# Shaping a nanobody against a DUF2442 protein

The site on this bacterial DUF2442 domain-containing protein mixes acidic side chains with aliphatic and aromatic ones. A binder must cover the oily parts without burying carboxylates that have no partner.

Target sequence: MIRRIQKFEALPELQLFVRFDDGKAVVYDVLDDVRDIPSYAPLETVPGLFAQVQLDQSRTCVFWNEDIDLPSDVIYDFGREVSDSTTSIES

Starting nanobody (VHH): QVQLQESGGGLVQAGGSLRLSCAASGNTSGIIALGWYRQAPGKEREFVAAIKRNGSTKYADSVKGRFTISRDNAKNTVYLQMNSLKPEDTAVYYCASSGGIYWGQGTQVTVSS

Modelled complex:
């Protein structure tokens, strides 16, 4: 259930890297949500907005503004699991 | 606001099947995923399955191969097809939105041996 975010980073092409308190790390593709959620459209159309992602006080949600947020459970459940974020990437 | 309404629970013999429905109403435009959770008496609520608008699914290991989540976007309804039911599947089943913001009131599933 409650999935607390330890670390996160905006990546190119509307992707998020997220590591959770339990050690799971994922890359989550926000572009799919931009296509499905009309209120997300500014993430693609407003220069620089995506990079301004913030973490809420409970660490259970990232947000860009009052209209655009992304719950940690979605990132956890539907992100592509990756190695520890501090590990060098082999191709 | 969003309202979630579960239906389809009941009593079934072990090995049987049930299909749960979760109808979402209200301003659902911001909901990324809907899912099912369950809580047996004296136990913590546990994740069962979830589905995104785009059809991507996630299942708990304990239900993989037996349960199937699906979505009818035109009806704003999510379904949980439960096959090969076991007594340990007995619980109140809740529909919930991503982020845990909206929850249904629950539907009882009882699997008798």
């Amino acid at each position: 259930m409650i999935r607390r975010i330890q670390k996160f980073e905006a990546l190119p092409e509307l992707q998020l890297f997220v590591r959770f308190d339990d050690g799971k790390a994922v890359v989550y593709d926000v572009l799919d949500d931009v296509r499905d959620i009309p209120s997300y459209a500014p993430l693609e159309t407003v220069p620089g907005l995506f990079a301004q992602v913030q973490l809420d006080q409970s660490r259970t949600c990232v947000f860009w503004n009052e209209d655009i947020d992304l719950p940690s459970d979605v990132i956890y459940d539907f992100g592509r699991e990756v190695s520890d974020s501090t590990t060098s990437i082999e191709s | 606001q969003v309202q979630l309404q579960e239906s389809g629970g009941g009593l079934v013999q072990a090995g049987g099947s049930l299909r749960l429905s979760c109808a979402a109403s209200g301003n659902t435009s911001g909901i990324i995923a809907l899912g099912w959770y369950r809580q047996a008496p004296g136990k913590e609520r546990e994740f069962v399955a979830a589905i995104k608008r785009n059809g991507s699914t996630k299942y708990a290991d304990s239900v993989k191969g037996r349960f199937t989540i699906s979505r009818d976007n035109a009806k704003n309804t999510v379904y949980l097809q439960m096959n090969s039911l076991k007594p340990e599947d007995t619980a109140v089943y809740y529909c919930a939105s991503s982020g845990g913001i909206y929850w249904g009131q629950g539907t009882q599933v009882t699997v008798s041996s």

All structures and binding effects here come from computation, not measurement. Numbering is sequential along each chain, not an antibody scheme. Each mutant is built on and compared with the incumbent, the best design so far.

## I51->L/S98->T

Binder I51 (CDR2) grazes target F78, and S98 (CDR3) grazes target P71, D73 and V74. The double mutation is predicted to compromise affinity severely. L51 stays marginal, T98 meets target V74, and binder N54 gains a hydrogen bond to target D32. These contacts do not explain the loss.

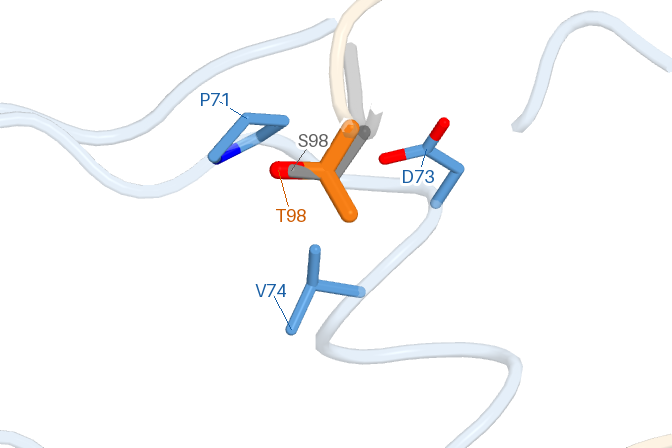
S98->T beside target P71, D73 and V74, with the old side chain gray, the new orange and target residues blue. Dashes in these pictures mark polar contacts in a single prediction; some don't hold up in repeat predictions, and the text doesn't count them.

## G99->Q

The backbone of binder G99 (CDR3) hydrogen-bonds to target D73. Glutamine here weakens predicted binding. Q99 keeps that bond, adds one to the target's T60 backbone and touches P71 and D73. Despite the extra contacts, the loop may need glycine's conformational freedom.

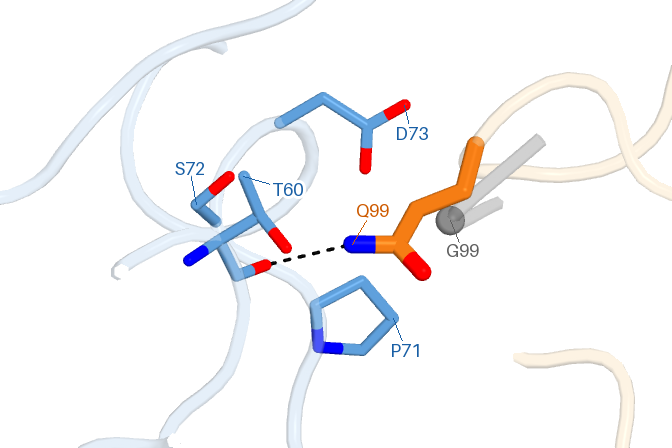
G99->Q with target T60, P71, S72 and D73.

## G99->E

When you put glutamate at the same D73-bonded position, predicted affinity falls. E99 rests against target P71 and loses the backbone bond. Charge repulsion from D73 may add to the cost of replacing glycine.

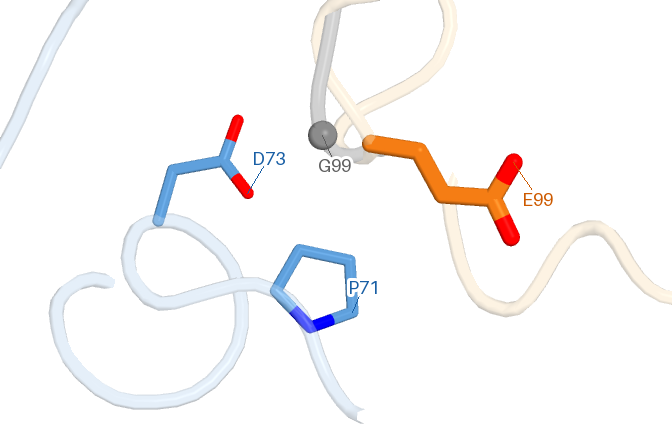
G99->E with target P71 and D73.

## G30->R/S98->R

Binder G30 (CDR1) skims target I37, while S98 lies loosely beside target P71, D73 and V74. Should the binder carry both arginines, its affinity is expected to hold steady. R30 bonds to the target's D67 backbone and pairs with D69; R98 forms salt bridges with D73 and D77. Binder I32 trades target V74 for Y40, so disturbed packing may offset the favorable charges.

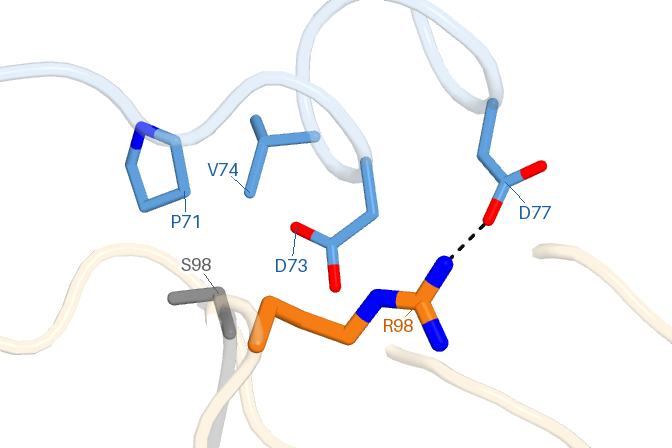
S98->R with target P71, D73, V74 and D77.

## A33->D

Binder A33 (CDR1) sits at the edge of target F78. In silico, aspartate looks like a major downgrade. D33 presses against the ring, probably shedding water from its carboxylate with nothing in return.

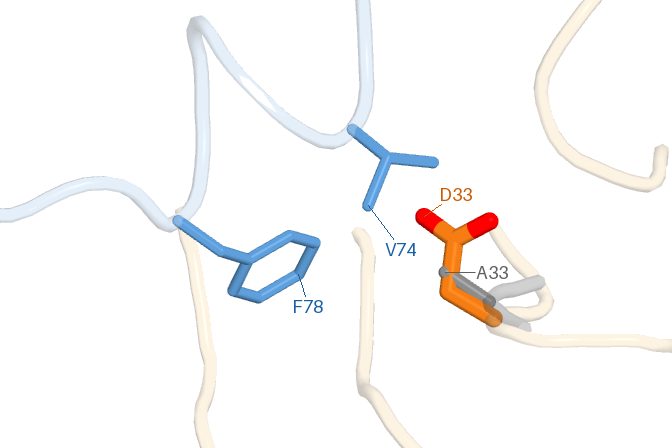
A33->D with target V74 and F78.

## R53->H/G99->W

Binder R53 (CDR2) leans on target D36, and G99 bonds to target D73. These edits sharply compromise modelled affinity. H53 touches target D36 and I37, while W99 keeps only the backbone bond. Lost positive charge or a constrained CDR3 could each be responsible.

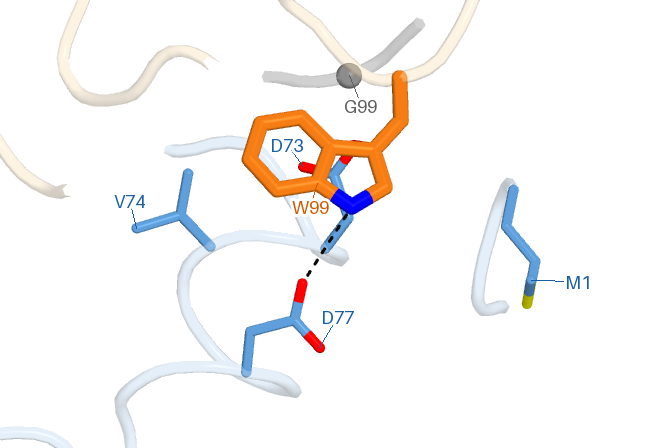
G99->W with target M1, D73, V74 and D77, the old binder overlaid on the new pose.

## K52->I

Binder K52 (CDR2) hydrogen-bonds to target Y28, forms a salt bridge with D33 and lies against F78. Isoleucine greatly weakens predicted binding. The mutant cannot be placed reliably on the target. Isoleucine can make neither polar bond, which suggests that the lysine anchors the complex.

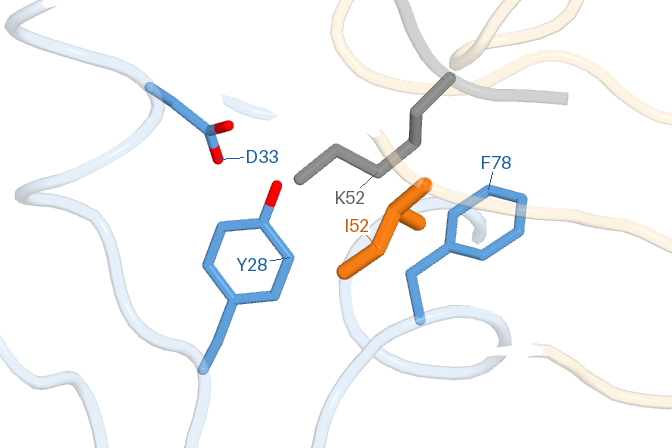
K52->I with target Y28, D33 and F78.

## G100->K

Binder G100 (CDR3) only brushes target D73. With lysine there, predicted affinity holds. K100 bonds to the target's M1 backbone, but binder R53 and K58 lose touch with target D36 and D77 respectively, perhaps cancelling the gain. The starting design remains the incumbent.

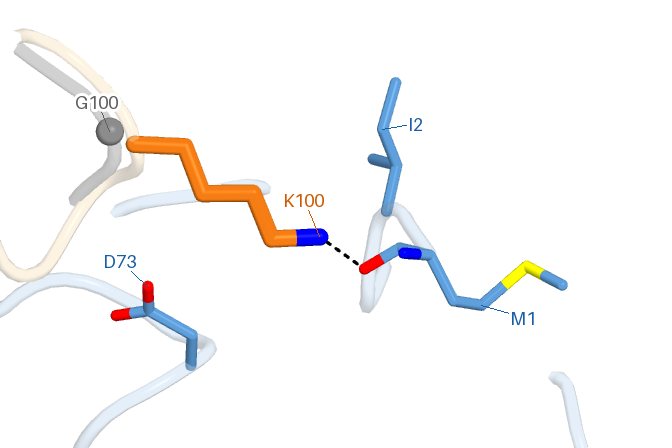
G100->K with target M1, I2 and D73.

## I32->V/T57->A

Binder I32 (CDR1) contacts target I37 and V74; T57 (CDR2) grazes target F78. Should the binder carry both edits, its affinity is expected to rise, and this mutant becomes the incumbent. V32 keeps both contacts and adds target L70, while A57 stays peripheral. The smaller valine may seat better in this hydrophobic patch, though neither edit is tested alone.

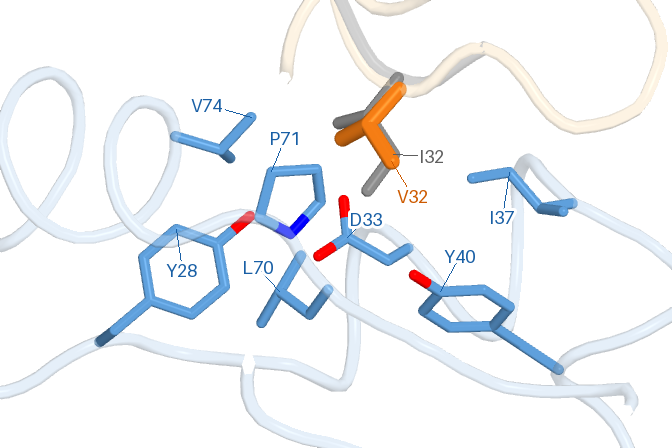
I32->V with target Y28, D33, I37, Y40, L70, P71 and V74.

## G30->R

Binder G30 has only its faint contact with target I37. In silico, arginine alone looks like an upgrade and is carried forward. R30 forms a salt bridge with target D67, plausibly a cheap gain on an acidic loop. R98 may have masked this benefit earlier, although the background also differed.

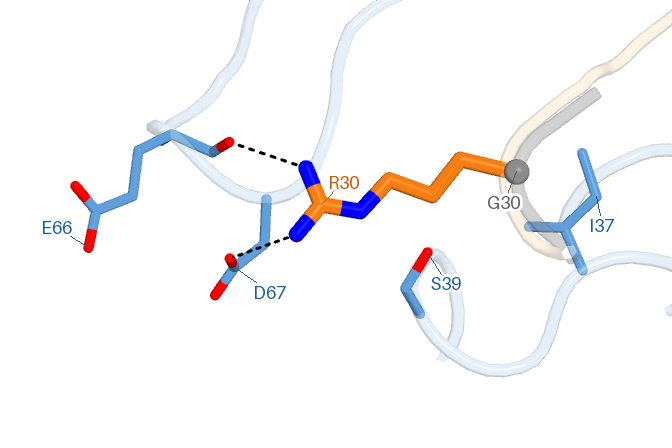
G30->R with target I37, S39, E66 and D67.

## S98->G/G99->F

Binder S98 skirts target P71, D73 and V74, and G99 bonds to D73. The pair heavily compromises predicted affinity. G98 stays marginal, F99 keeps the bond and meets target I2 and D73, and binder R30 switches from target D67 to D69. Again, replacing G99 may strain the loop, but its share is unknown.

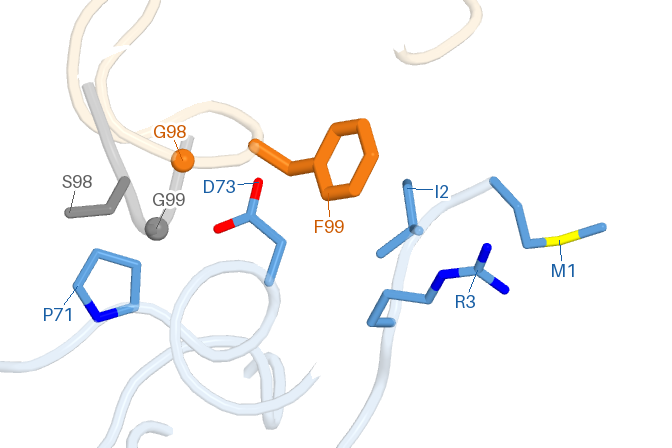
S98->G/G99->F with target M1, I2, R3, P71 and D73, the old binder overlaid on the new pose.

## I31->L/V32->T

In CDR1, binder I31 grazes target I37, and V32 nestles among target I37, L70 and V74. These edits weaken modelled binding drastically. L31 has no stable contact, T32 retains only V74, and binder R30 loses its salt bridge to target D67. Threonine resembles valine in shape, so its hydroxyl may be what suits this patch poorly.

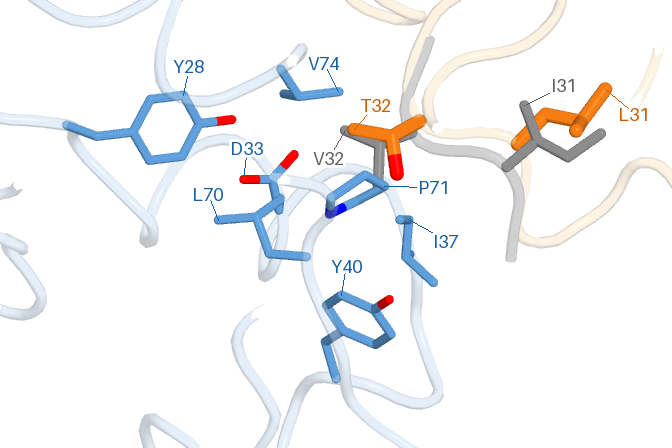
I31->L/V32->T with target Y28, D33, I37, Y40, L70, P71 and V74.

## K52->R/G100->R

Binder K52 engages target Y28, D33 and F78, while G100 brushes target D73. When you put in both arginines, predicted affinity falls steeply. R52 keeps lysine's partners and adds a salt bridge to target D32; R100 bonds to the target's M1 backbone. However, binder A33 and F47 lose contacts with target F78 and D77 respectively, and R30 shifts its salt bridge to D69. The larger guanidinium at 52 may displace its neighbors.

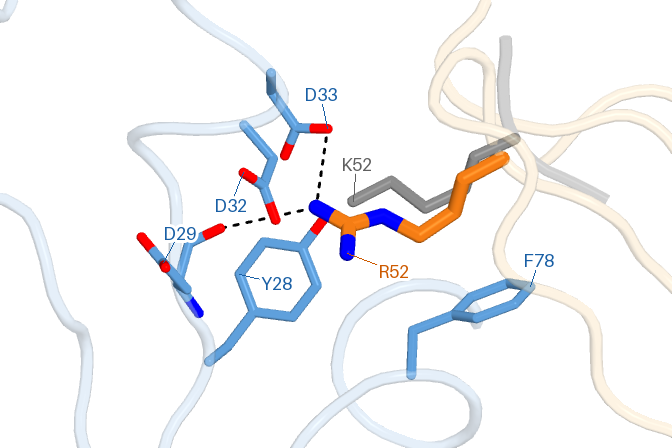
K52->R with target Y28, D29, D32, D33 and F78.

## S29->D/S98->F

Binder S29 (CDR1) skims target I37, and S98 borders target P71, D73 and V74. With both replaced, affinity is expected to drop sharply. D29 stays peripheral, F98 spreads over target D73, V74, D77 and F78, and binder R30 loses its bridge to target D67. The ring may crowd two carboxylates, or the added acid may be repelled.

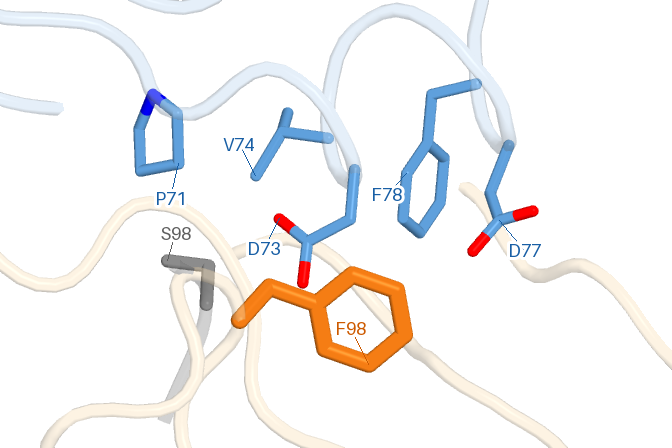
S98->F with target P71, D73, V74, D77 and F78.

## S29->R/K52->R

Binder S29 lies just off target I37; K52 holds target Y28, D33 and F78. In silico, this pair looks like a severe downgrade. R29 gains nothing. R52 again adds target D32, and binder A33 and F47 again lose their contacts. The repetition implicates R52, though it is never tested alone.

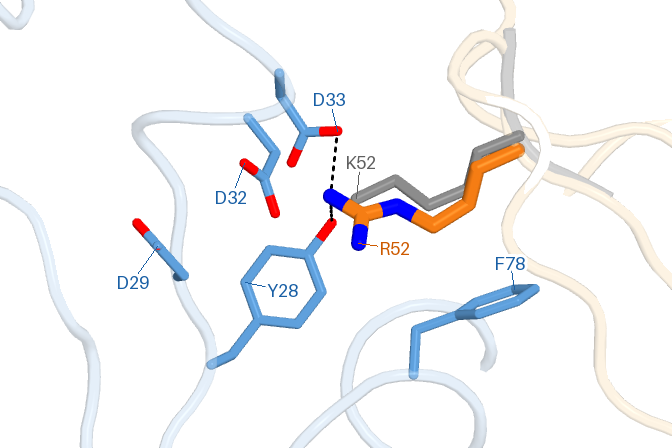
K52->R with target Y28, D29, D32, D33 and F78.

## R53->K/G100->F

Binder R53 rests against target D36, and G100 hardly reaches target D73. The double mutation boosts predicted affinity and becomes the incumbent. K53 preserves the charge and contact, while F100 covers target M1, I2 and D73; binder K58 leaves target D77. Burying the target's hydrophobic N-terminus is the likelier benefit, but the edits are not separated.

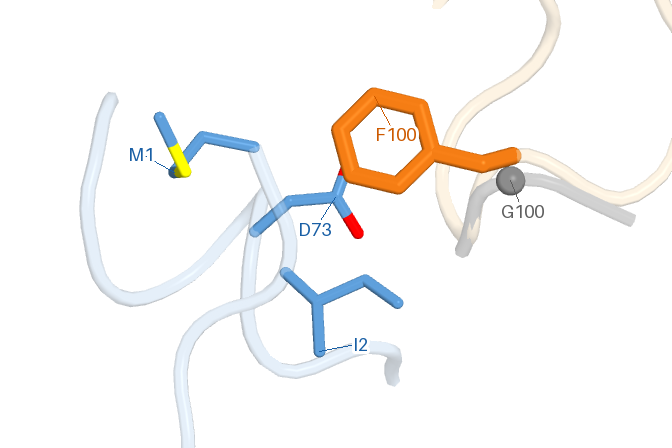
G100->F with target M1, I2 and D73.

## A33->P/N54->D

Binder A33 touches target F78, and N54 (CDR2) hovers near target D32 and D36. These edits greatly weaken predicted binding. Neither new residue keeps a stable contact, and the pose moves: binder V32 leaves target L70 and V74, G99 loses its bond, and framework Y37 and E44 engage instead. Proline may distort CDR1, or the target's acids may repel D54.

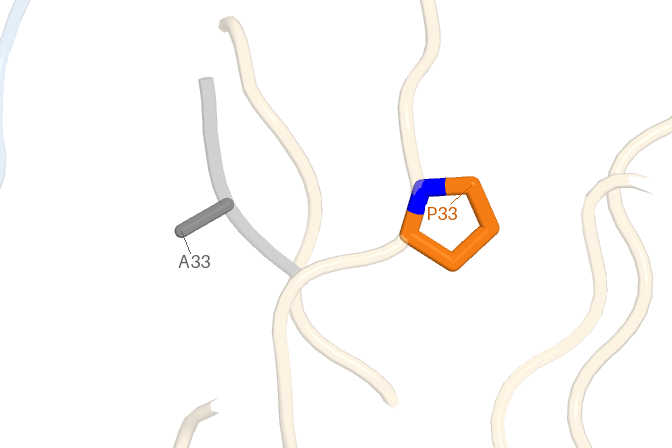
A33->P, with the old binder overlaid on the new pose.

## S98->N

Binder S98 makes light contact with target P71, D73 and V74. When you put asparagine there, predicted affinity falls a long way. N98 meets V74, and binder R30 gains a salt bridge to target D69. The contacts give no clear reason; the amide may lack a partner beside V74.

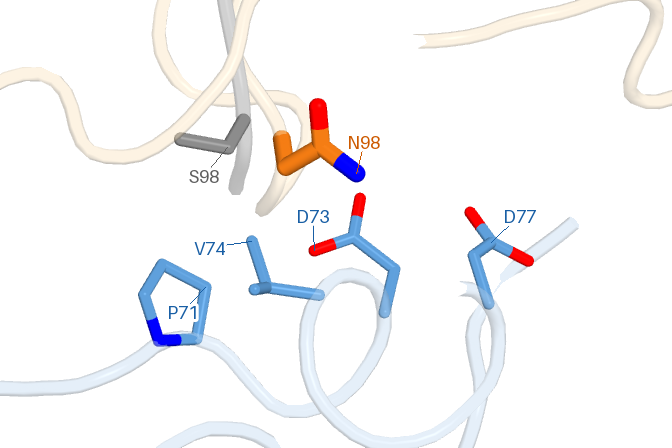
S98->N with target P71, D73, V74 and D77.

## The final design

The best design carries G30->R/I32->V/R53->K/T57->A/G100->F. It is predicted to bind far better than the start, with a confidently modelled interface.

Final sequence: QVQLQESGGGLVQAGGSLRLSCAASGNTSRIVALGWYRQAPGKEREFVAAIKKNGSAKYADSVKGRFTISRDNAKNTVYLQMNSLKPEDTAVYYCASSGFIYWGQGTQVTVSS

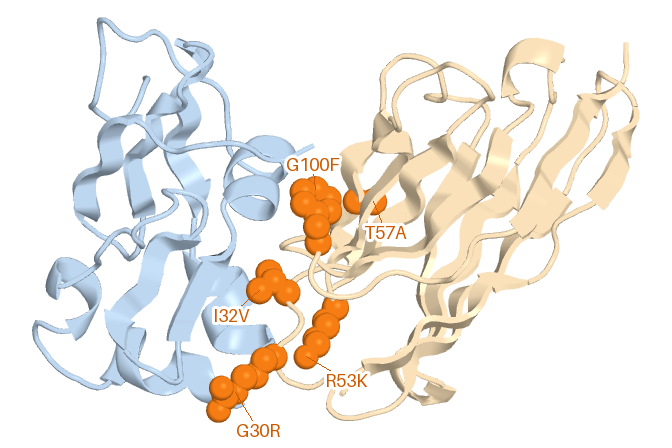
The final complex, with the target pale blue, the binder pale orange and side chains that differ from the start as orange spheres.

## What this target wants

The predictions favor positive charges at particular places: binder K52 for target Y28, D33 and F78, R30 for D67, and K53 beside D36. They also favor nonpolar groups on the oily patches: a compact V32 among target I37, L70 and V74, small A33 and A50 against F78, and an aromatic F100 over M1 and I2. Binder S98 and G99 are best kept, with the G99 backbone bonded to target D73.

The predictions disfavor replacing K52, even with arginine, putting a polar residue at 32, and adding acids near this acidic surface, although some of that evidence comes from paired edits. Extra contacts or salt bridges alone do not ensure better predicted binding.